Side-chain replacements in a minibinder against a cyclic nucleotide-binding domain-containing protein

The target is a cyclic nucleotide-binding domain-containing protein.

Target sequence: MGYEAINLIDKFARIDAQWSPRVVAEMNDVQFKLAKIEGEFIWHRHDDTDEVFIVIEGRLVLEFRDGRVELGSGEMFVVPRGVEHRPIADGECRIMLVEPRGVVNTGDAGGDRTAPNDLWV

Starting binder sequence: GLTISFELNLKKGIVELEIGEEPDDLSSISMIAVDEDGNEEDLAEAELEGDTLVAELFMKLDEEDREELKKVVKAAFKFDLGMDVDIELEDAN

In silico complex, binder last:
Amino acid sequence: MGYEAINLIDKFARIDAQWSPRVVAEMNDVQFKLAKIEGEFIWHRHDDTDEVFIVIEGRLVLEFRDGRVELGSGEMFVVPRGVEHRPIADGECRIMLVEPRGVVNTGDAGGDRTAPNDLWV
Amino acid sequence: GLTISFELNLKKGIVELEIGEEPDDLSSISMIAVDEDGNEEDLAEAELEGDTLVAELFMKLDEEDREELKKVVKAAFKFDLGMDVDIELEDAN
């Protein structure tokens, strides 16, 4: 078995679109995704799963209905399930998301349930 | 599921997009509007056909609200679900 580190900087160089998470690793049913984000996202919540934001480079604000948290490089926050939030990045921010693999069922010729449609880099 | 919130000109509300619970797949997705008093009204039923999300609207939306709905849903699919989808809106009536 070859042991090779995953270089996040190299992986970010391969991401060509903002707001487009790419999976770089899995552990059990959890995915580690990288994304470049800039500007304001929409208010949303994940009803059944916690979501981790880790800032690799830049600054991120996670806005909540009753407060906010600011994250710089090397900082992280765990958004609990059911908590509505809105990510805001003043300039381009490079983040890692850690969350369970989703199950997506398209209902087309492959049946009612399929694997997640996430892209790898 | 995934729940998103935004405002439409016609109603202040929350659009809920439920995936992986009820409905438990993308072939049948419910969207509801919830006003500030908590009253719920069906907004749309949607399903994913290939890479196009086809939504049947149960509520009349002007052009601005249609574009906002498309933008918000597309953003949610892209960021939260890792999917680039096209959105088609059809009137149910």
């Amino acid at each position: 078995m070859g042991y090779e580190a995953i270089n996040l900087i190299d992986k970010f160089a391969r991401i060509d679109a903002q707001w487009s998470p790419r999976v770089v690793a899995e552990m059990n049913d959890v995915q580690f995704k990288l994304a470049k984000i800039e500007g304001e996202f929409i208010w949303h919540r994940h009803d059944d799963t916690d979501e981790v934001f880790i800032v690799i480079e830049g600054r991120l604000v996670l806005e909540f209905r009753d407060g906010r948290v600011e994250l710089g490089s090397g900082e992280m926050f765990v958004v609990p399930r059911g908590v509505e939030h809105r990510p805001i990045a003043d300039g381009e921010c490079r983040i890692m998301l850690v969350e369970p693999r989703g199950v997506v069922n398209t209902g087309d010729a492959g049946g009612d349930r399929t694997a997640p449609n996430d892209l790898w880099v | 599921g995934l729940t998103i919130s935004f405002e439409l000109n016609l109603k202040k509300g929350i659009v809920e997009l439920e995936i992986g619970e009820e409905p438990d797949d993308l072939s049948s997705i419910s969207m509801i509007a919830v006003d500030e008093d908590g009253n719920e009204e069906d907004l749309a039923e949607a399903e994913l056909e290939g890479d196009t999300l086809v939504a049947e609207l149960f509520m009349k939306l002007d052009e601005e609200d249609r574009e906002e709905l498309k933008k918000v849903v597309k953003a949610a699919f892209k960021f939260d679900l890792g999917m680039d989808v096209d959105i088609e809106l059809e009137d149910a009536n």

Nothing here has been tested at the bench: all structures and effects on binding are computed predictions.

The first candidate makes the replacement M83V in the starting binder, which serves as the baseline. Met83 lies in a loop and grazes the target's Val104 and Asn117. According to the prediction, M83V makes the binder no better or worse at holding the target. Val83 rests against Val104, and the binder's Ser27 meets the target's Asn105. One hydrophobic side chain seems to serve about as well as the other, and the baseline is unchanged.

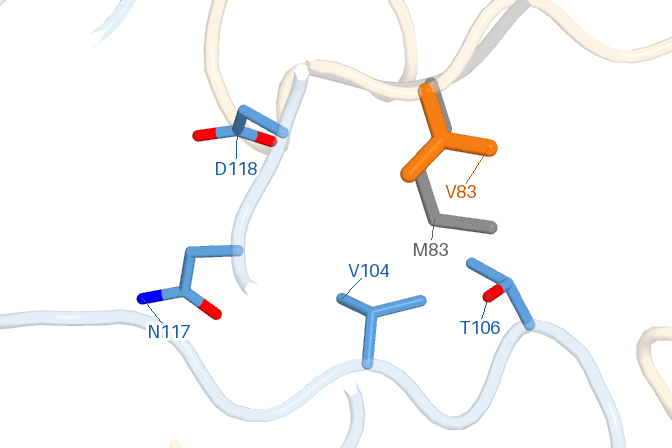
M83V near the target's Val104 and Asn117, with the old side chain gray, the new one orange and target residues blue. Each close-up shows one of several predicted models, with close polar atoms joined by dashes; the text counts only contacts that most of the models share.

V72D+K78R alters the binder's first helix, where Val72 packs against the target's Ile42 and Lys78 against its Ser20. The modelled interface after these replacements is far less stable, and the pair is dropped. No reliable binding arrangement emerges, so there are no new contacts to inspect, and the loss cannot be assigned to either replacement.

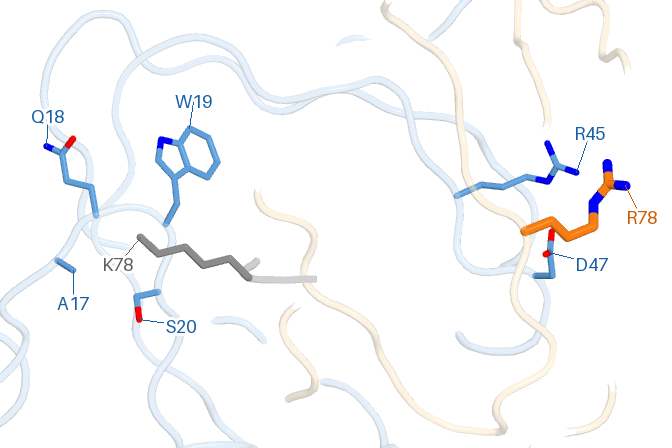
K78R near the target's Trp19 and Ser20, with the variant laid onto the earlier design's pose.

In G50D+D80G, the binder's loop residue Gly50 has no regular partner. Helix residue Asp80 hydrogen-bonds to the target's His44, lies against His46 and sits near the like-charged Glu51. With this pair, the predicted association seems to hold, and the baseline stays. Neither new residue makes a lasting contact. Losing the histidine contacts may be offset by relief of charge repulsion, although an effect of Asp50 cannot be excluded.

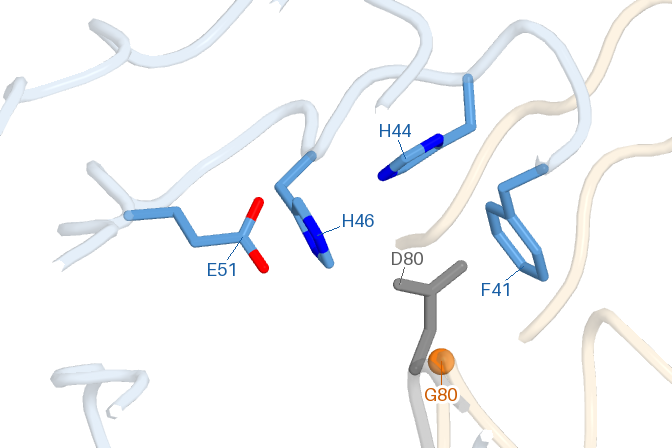
D80G beside the target's His44, His46 and Glu51.

L2Q+E21I changes the binder's first and second strands. Leu2 packs against the target's His44 and His46, while Glu21 just reaches its Asp48. The prediction is that the binder becomes better at holding the target, and this candidate becomes the baseline. The pose shifts: Gln2 brushes the target's Asp48, Thr49 and Gly102, and Ile21 its Val103. The binder's Gly1 gives up its bonds to Asp47 and Asp48, and Thr3 takes them over, leaving its former backbone partner, the target's Arg45. The first strand thus slides along the target's strand. This new register, or the removal of a negative charge near Asp48, could explain the gain.

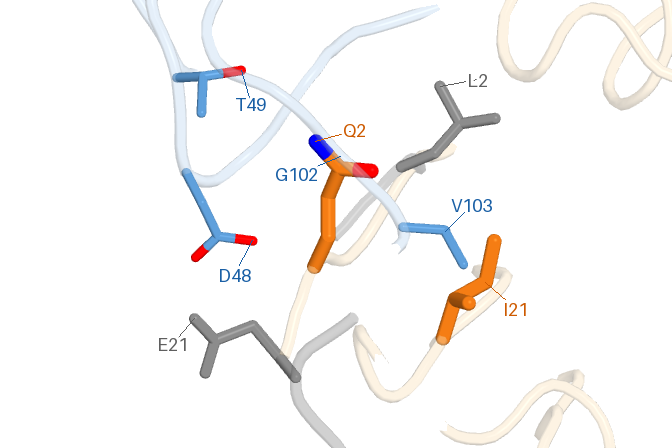
L2Q+E21I near the target's Asp48, Thr49, Gly102 and Val103, with the old binder laid onto the new pose.

E22P+F79M pairs a strand residue that has no steady contact, Glu22, with a helix residue that has a broad one. Phe79 nestles among the target's Trp19, Pro21, Ile37, Phe41 and Leu97. The computed interface is less stable, and the candidate is set aside. Its placement on the target is uncertain. Methionine may fill this hydrophobic pocket less well than a flat ring, and proline, lacking a backbone NH, may disturb the strand.

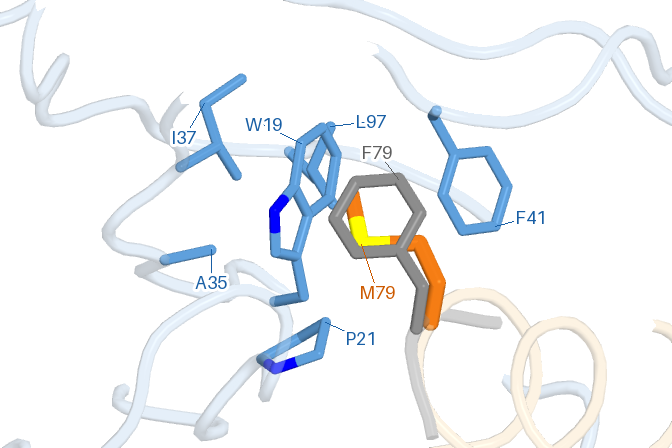
F79M among the target's Trp19, Pro21, Ile37, Phe41 and Leu97.

G50D is next tried alone, at the loop glycine that has no regular contact with the target. The predicted association seems to improve, and Asp50 is carried forward. It forms a hydrogen bond, involving backbone, with the target's Arg113, and an acidic group plausibly suits the neighborhood of an arginine. The earlier candidate containing G50D had a different baseline and also lacked Asp80, so the two results need not agree.

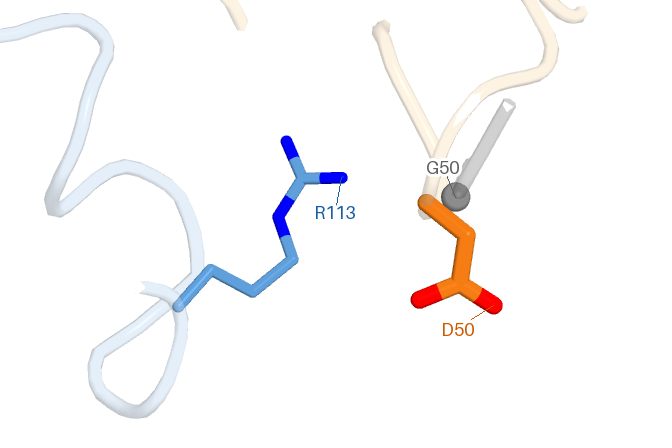
G50D beside the target's Arg113.

S27V+V72D combines Ser27, in the third strand and without a steady partner, with Val72, which still lies against the target's Ile42. According to the prediction, the pair makes the binder better at holding the target, and it joins the baseline. Val27 makes no lasting contact, Asp72 stays against Ile42, and the binder's Leu8 now packs there too. That added hydrophobic contact may help, as may valine's preference for strands, but neither replacement is isolated. Aspartate at 72 is evidently acceptable in this setting, so the earlier loss may reflect Arg78 or the earlier pose.

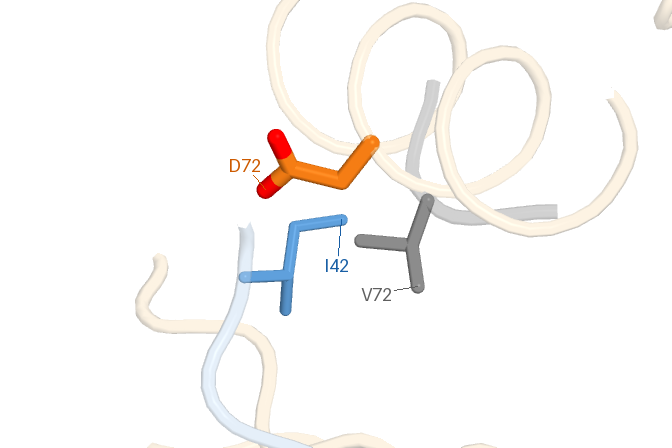
V72D beside the target's Ile42.

N9E changes a first-strand residue of the binder that has no consistent contact with the target. The modelled interface is about as stable as before. Glu9 also finds no partner, which probably explains why the added charge matters little. The baseline keeps Asn9.

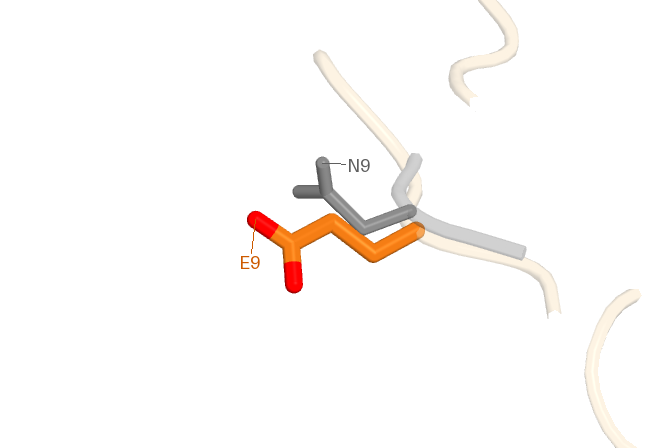
N9E, with no target residue close enough to be drawn.

D72E+F79Y enlarges two helix residues: Asp72, against the target's Ile42, and Phe79, in the hydrophobic pocket. With these replacements, the predicted association deteriorates sharply, and neither is kept. Glu72 only skims Ile42. Tyr79 retains the target's Trp19 and Phe41 but loses Pro21, Ile37 and Leu97, and the binder's Lys78 comes away from Trp19. Burying a hydroxyl among nonpolar groups is costly and may keep the ring from seating, though Glu72 could share the responsibility.

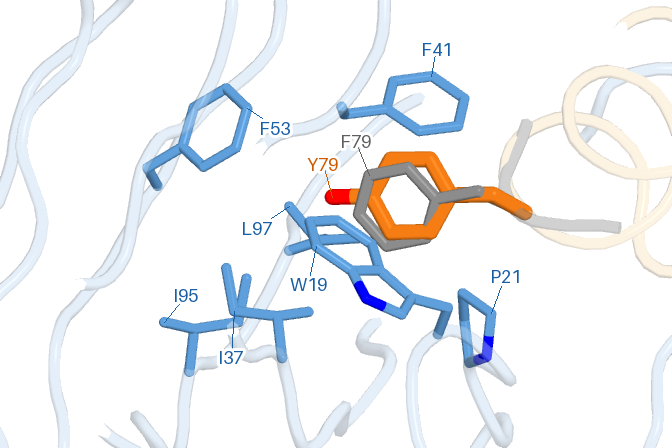
F79Y among the target's Trp19, Pro21, Ile37, Phe41 and Leu97.

A75W replaces a small residue on the same helix that lightly touches the target's Phe41 and Ile42. The binder is predicted to be far worse at holding the target, and Ala75 stays. No dependable pose is found. The likely reason is crowding, since the helix approaches the target too closely here to leave room for an indole ring.

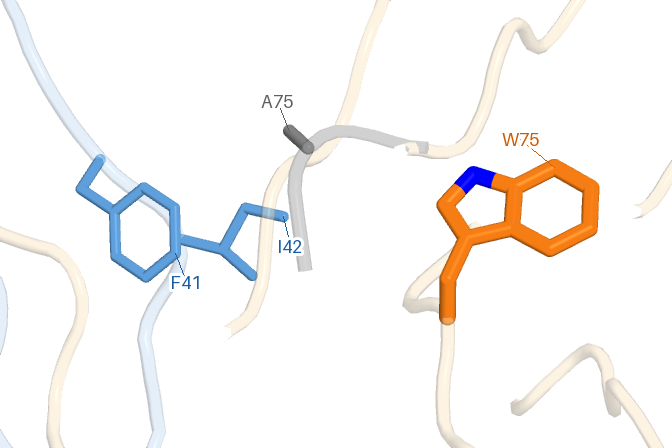
A75W near the target's Phe41 and Ile42, with the variant laid onto the earlier design's pose.

E16D+F79S shortens Glu16, a second-strand residue just within reach of the target's Arg45, and replaces the pocket residue Phe79. The computed interface is far less stable, so the baseline stands. The complex cannot be modelled with confidence, but serine would presumably leave much of the pocket empty. Methionine, tyrosine and serine at 79 all accompany losses. Each comes with a second replacement, so the case for phenylalanine is consistent but indirect.

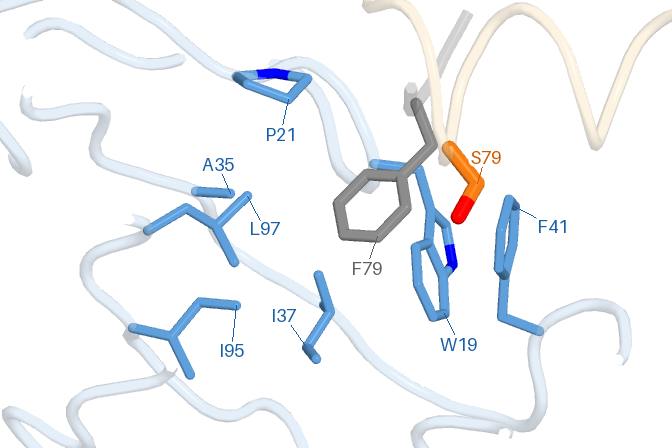
F79S near the target's Trp19, Ile37, Phe41 and Leu97, with the variant laid onto the earlier design's pose.

I21F acts on the binder's Ile21, which in the present baseline packs against the target's Gly102 and Val103. The predicted association seems to hold. Phe21 touches the same residues, suggesting that this surface accommodates a larger hydrophobic group without rewarding it. Ile21 is retained.

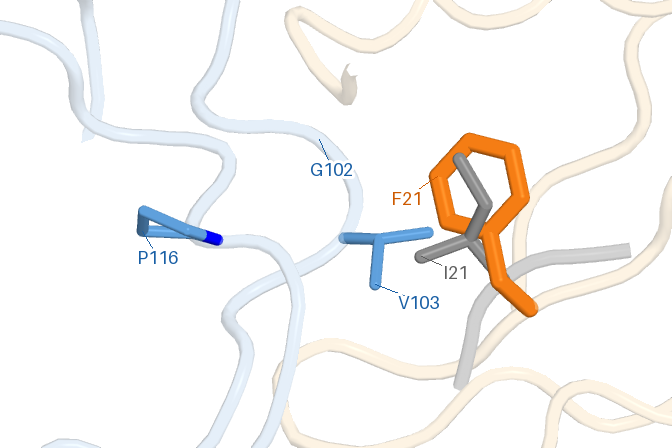
I21F beside the target's Gly102, Val103 and Pro116.

L8A+L48Q removes two binder leucines. Leu8 packs against the target's Ile42, whereas Leu48, in the fifth strand, has no steady contact. According to the prediction, the binder becomes far worse at holding the target, and both leucines stay. Neither new residue engages the target, and fresh contacts from the binder's Lys78 and Asp80 do not compensate. Alanine is probably too short to cover Ile42, and a polar residue at 48 might also weaken the binder's own packing.

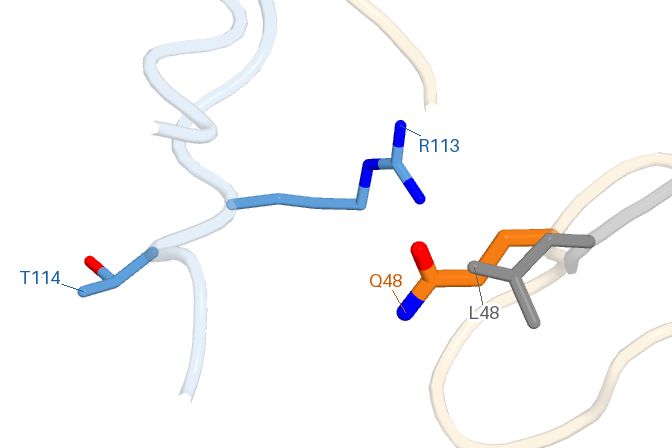
L48Q near the target's Arg113 and Thr114.

S5W+E7I changes the strand that pairs with the target. The binder's Ser5 bonds backbone to backbone with the target's Arg45, packs against it and hydrogen-bonds to Asp47. Glu7 pairs with the backbone of the target's Trp43 and forms a salt bridge with Arg65, but lies near the like-charged Glu84. The modelled interface is about as stable as before, and the pair is not adopted. Trp5 keeps the contacts of serine, while Ile7 keeps the backbone pairing and packs against Trp43 and Glu84. New packing and reduced repulsion may balance the lost salt bridge.

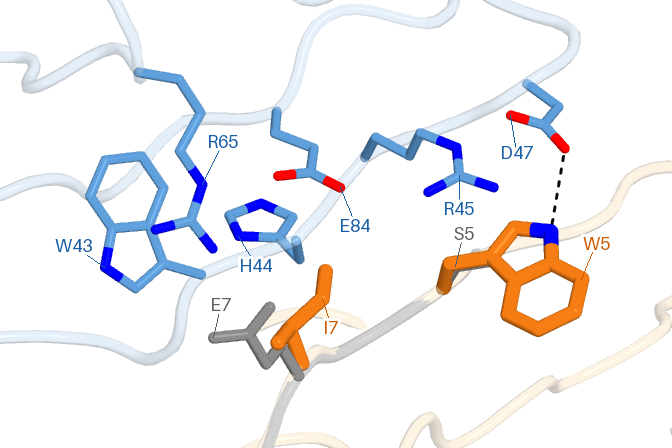
S5W+E7I along the target's Trp43, Arg45, Asp47, Arg65 and Glu84.

I4V+D25G trims Ile4, which packs against the target's His46, and third-strand Asp25, which grazes its Arg113 and Thr114. With this pair, the predicted association seems to improve, giving a new baseline. Val4 still meets His46, and Gly25 makes a backbone hydrogen bond to Arg113. The binder's Asp51 gains a bond to the target's Thr114, its Lys78 bonds to the backbone of Gln18, and its Gln2 trades Arg101 for Gly102. Glycine may let the chain settle closer to the target's loop, although the contribution of Val4 cannot be separated.

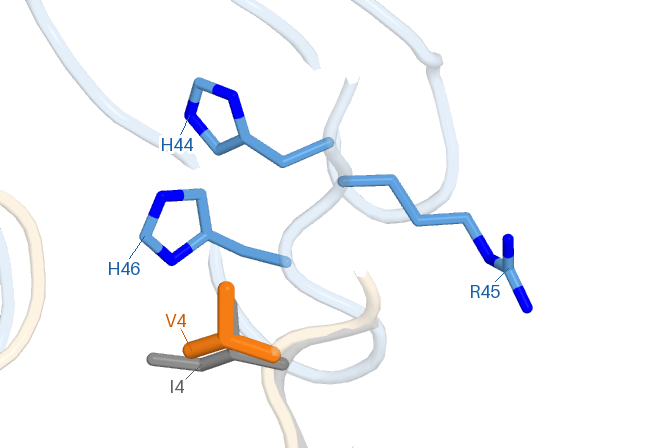
I4V beside the target's His44, Arg45 and His46.

P23G replaces a binder loop proline whose backbone hydrogen-bonds to that of the target's Val104. The binder is predicted to be worse at holding the target, and Pro23 is kept. Gly23 loses that bond, and the links from the binder's Ser5 to Asp47 and from its Asp51 to Thr114 also disappear, despite some new packing on the target's Val103. Proline's rigid ring probably holds its carbonyl in position, which flexible glycine would do less well.

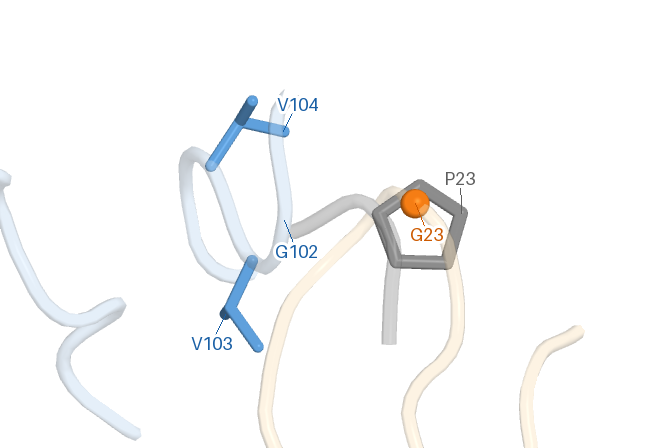
P23G near the target's Gly102, Val103 and Val104.

S5T adds a methyl group to the binder's Ser5, which pairs with the target's Arg45 and bonds to its Asp47. The computed interface is about as stable as before, and serine remains. Thr5 reproduces those contacts, although the binder's Asp80 loses a hydrogen bond to the target's His46. Serine, threonine and, alongside Ile7, tryptophan all fare similarly, suggesting that the backbone matters more here than the side chain.

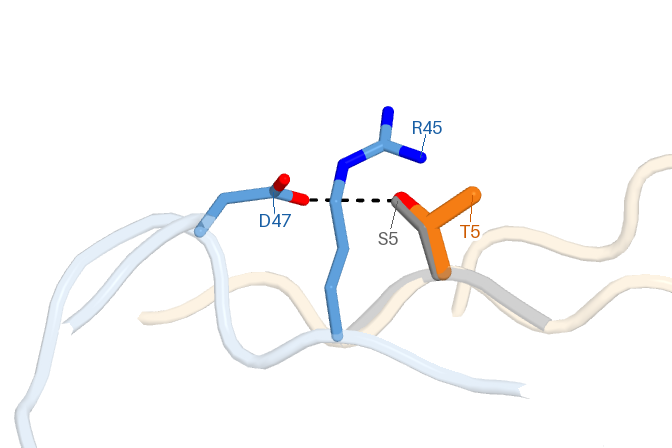
S5T beside the target's Arg45 and Asp47.

The best design overall carries L2Q+I4V+E21I+D25G+S27V+G50D+V72D. It is predicted to bind far better than the starting design, and its interface is modelled with confidence.

Final binder sequence: GQTVSFELNLKKGIVELEIGIEPDGLVSISMIAVDEDGNEEDLAEAELEDDTLVAELFMKLDEEDREELKKDVKAAFKFDLGMDVDIELEDAN

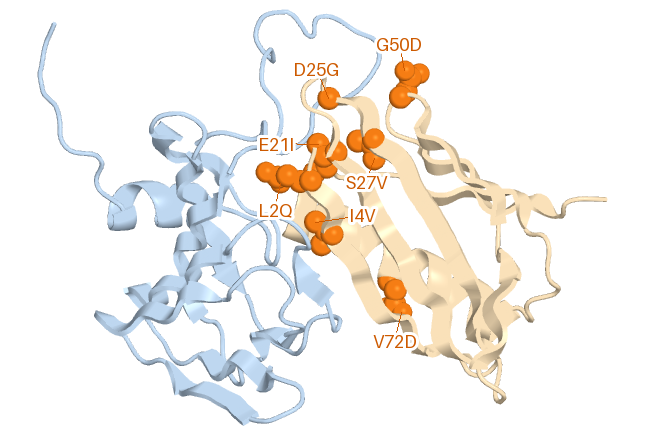
The final complex, with the target pale blue, the binder pale orange and side chains that differ from the start as orange spheres.

The predictions favor a binder that pairs a strand with this target, with binder positions 3, 5 and 7 bonded to the backbones of the target's Asp47, Arg45 and Trp43. Side chains at 5 and 7 have some freedom. The intervening residues are hydrophobic: Val4 lies on the target's His46, Phe6 on Phe41, Ile42 and His44, and Leu8 on Ile42.

On the binder's helix, the predictions favor phenylalanine at 79, filling the pocket of the target's Trp19, Pro21, Ile37, Phe41 and Leu97, and a small residue at 75. Lys78 lies along the target's Gln18, Trp19 and Ser20, and Asp72 is accepted beside Ile42. Against the target's loops, the favored design has a hydrophobic residue at 21, rigid Pro23 bonded to Val104, Gly25 bonded to Arg113 and Asp51 bonded to Thr114. Aspartate is favored over glycine at 50, although in the final model it lies against the target's like-charged Asp112, so its contacts there do not explain the benefit.

The clearest things to avoid are bulk at 75 and glycine at 23. The predictions also argue against replacing Phe79, shortening Leu8 or making Leu48 polar, though that evidence comes only from paired replacements.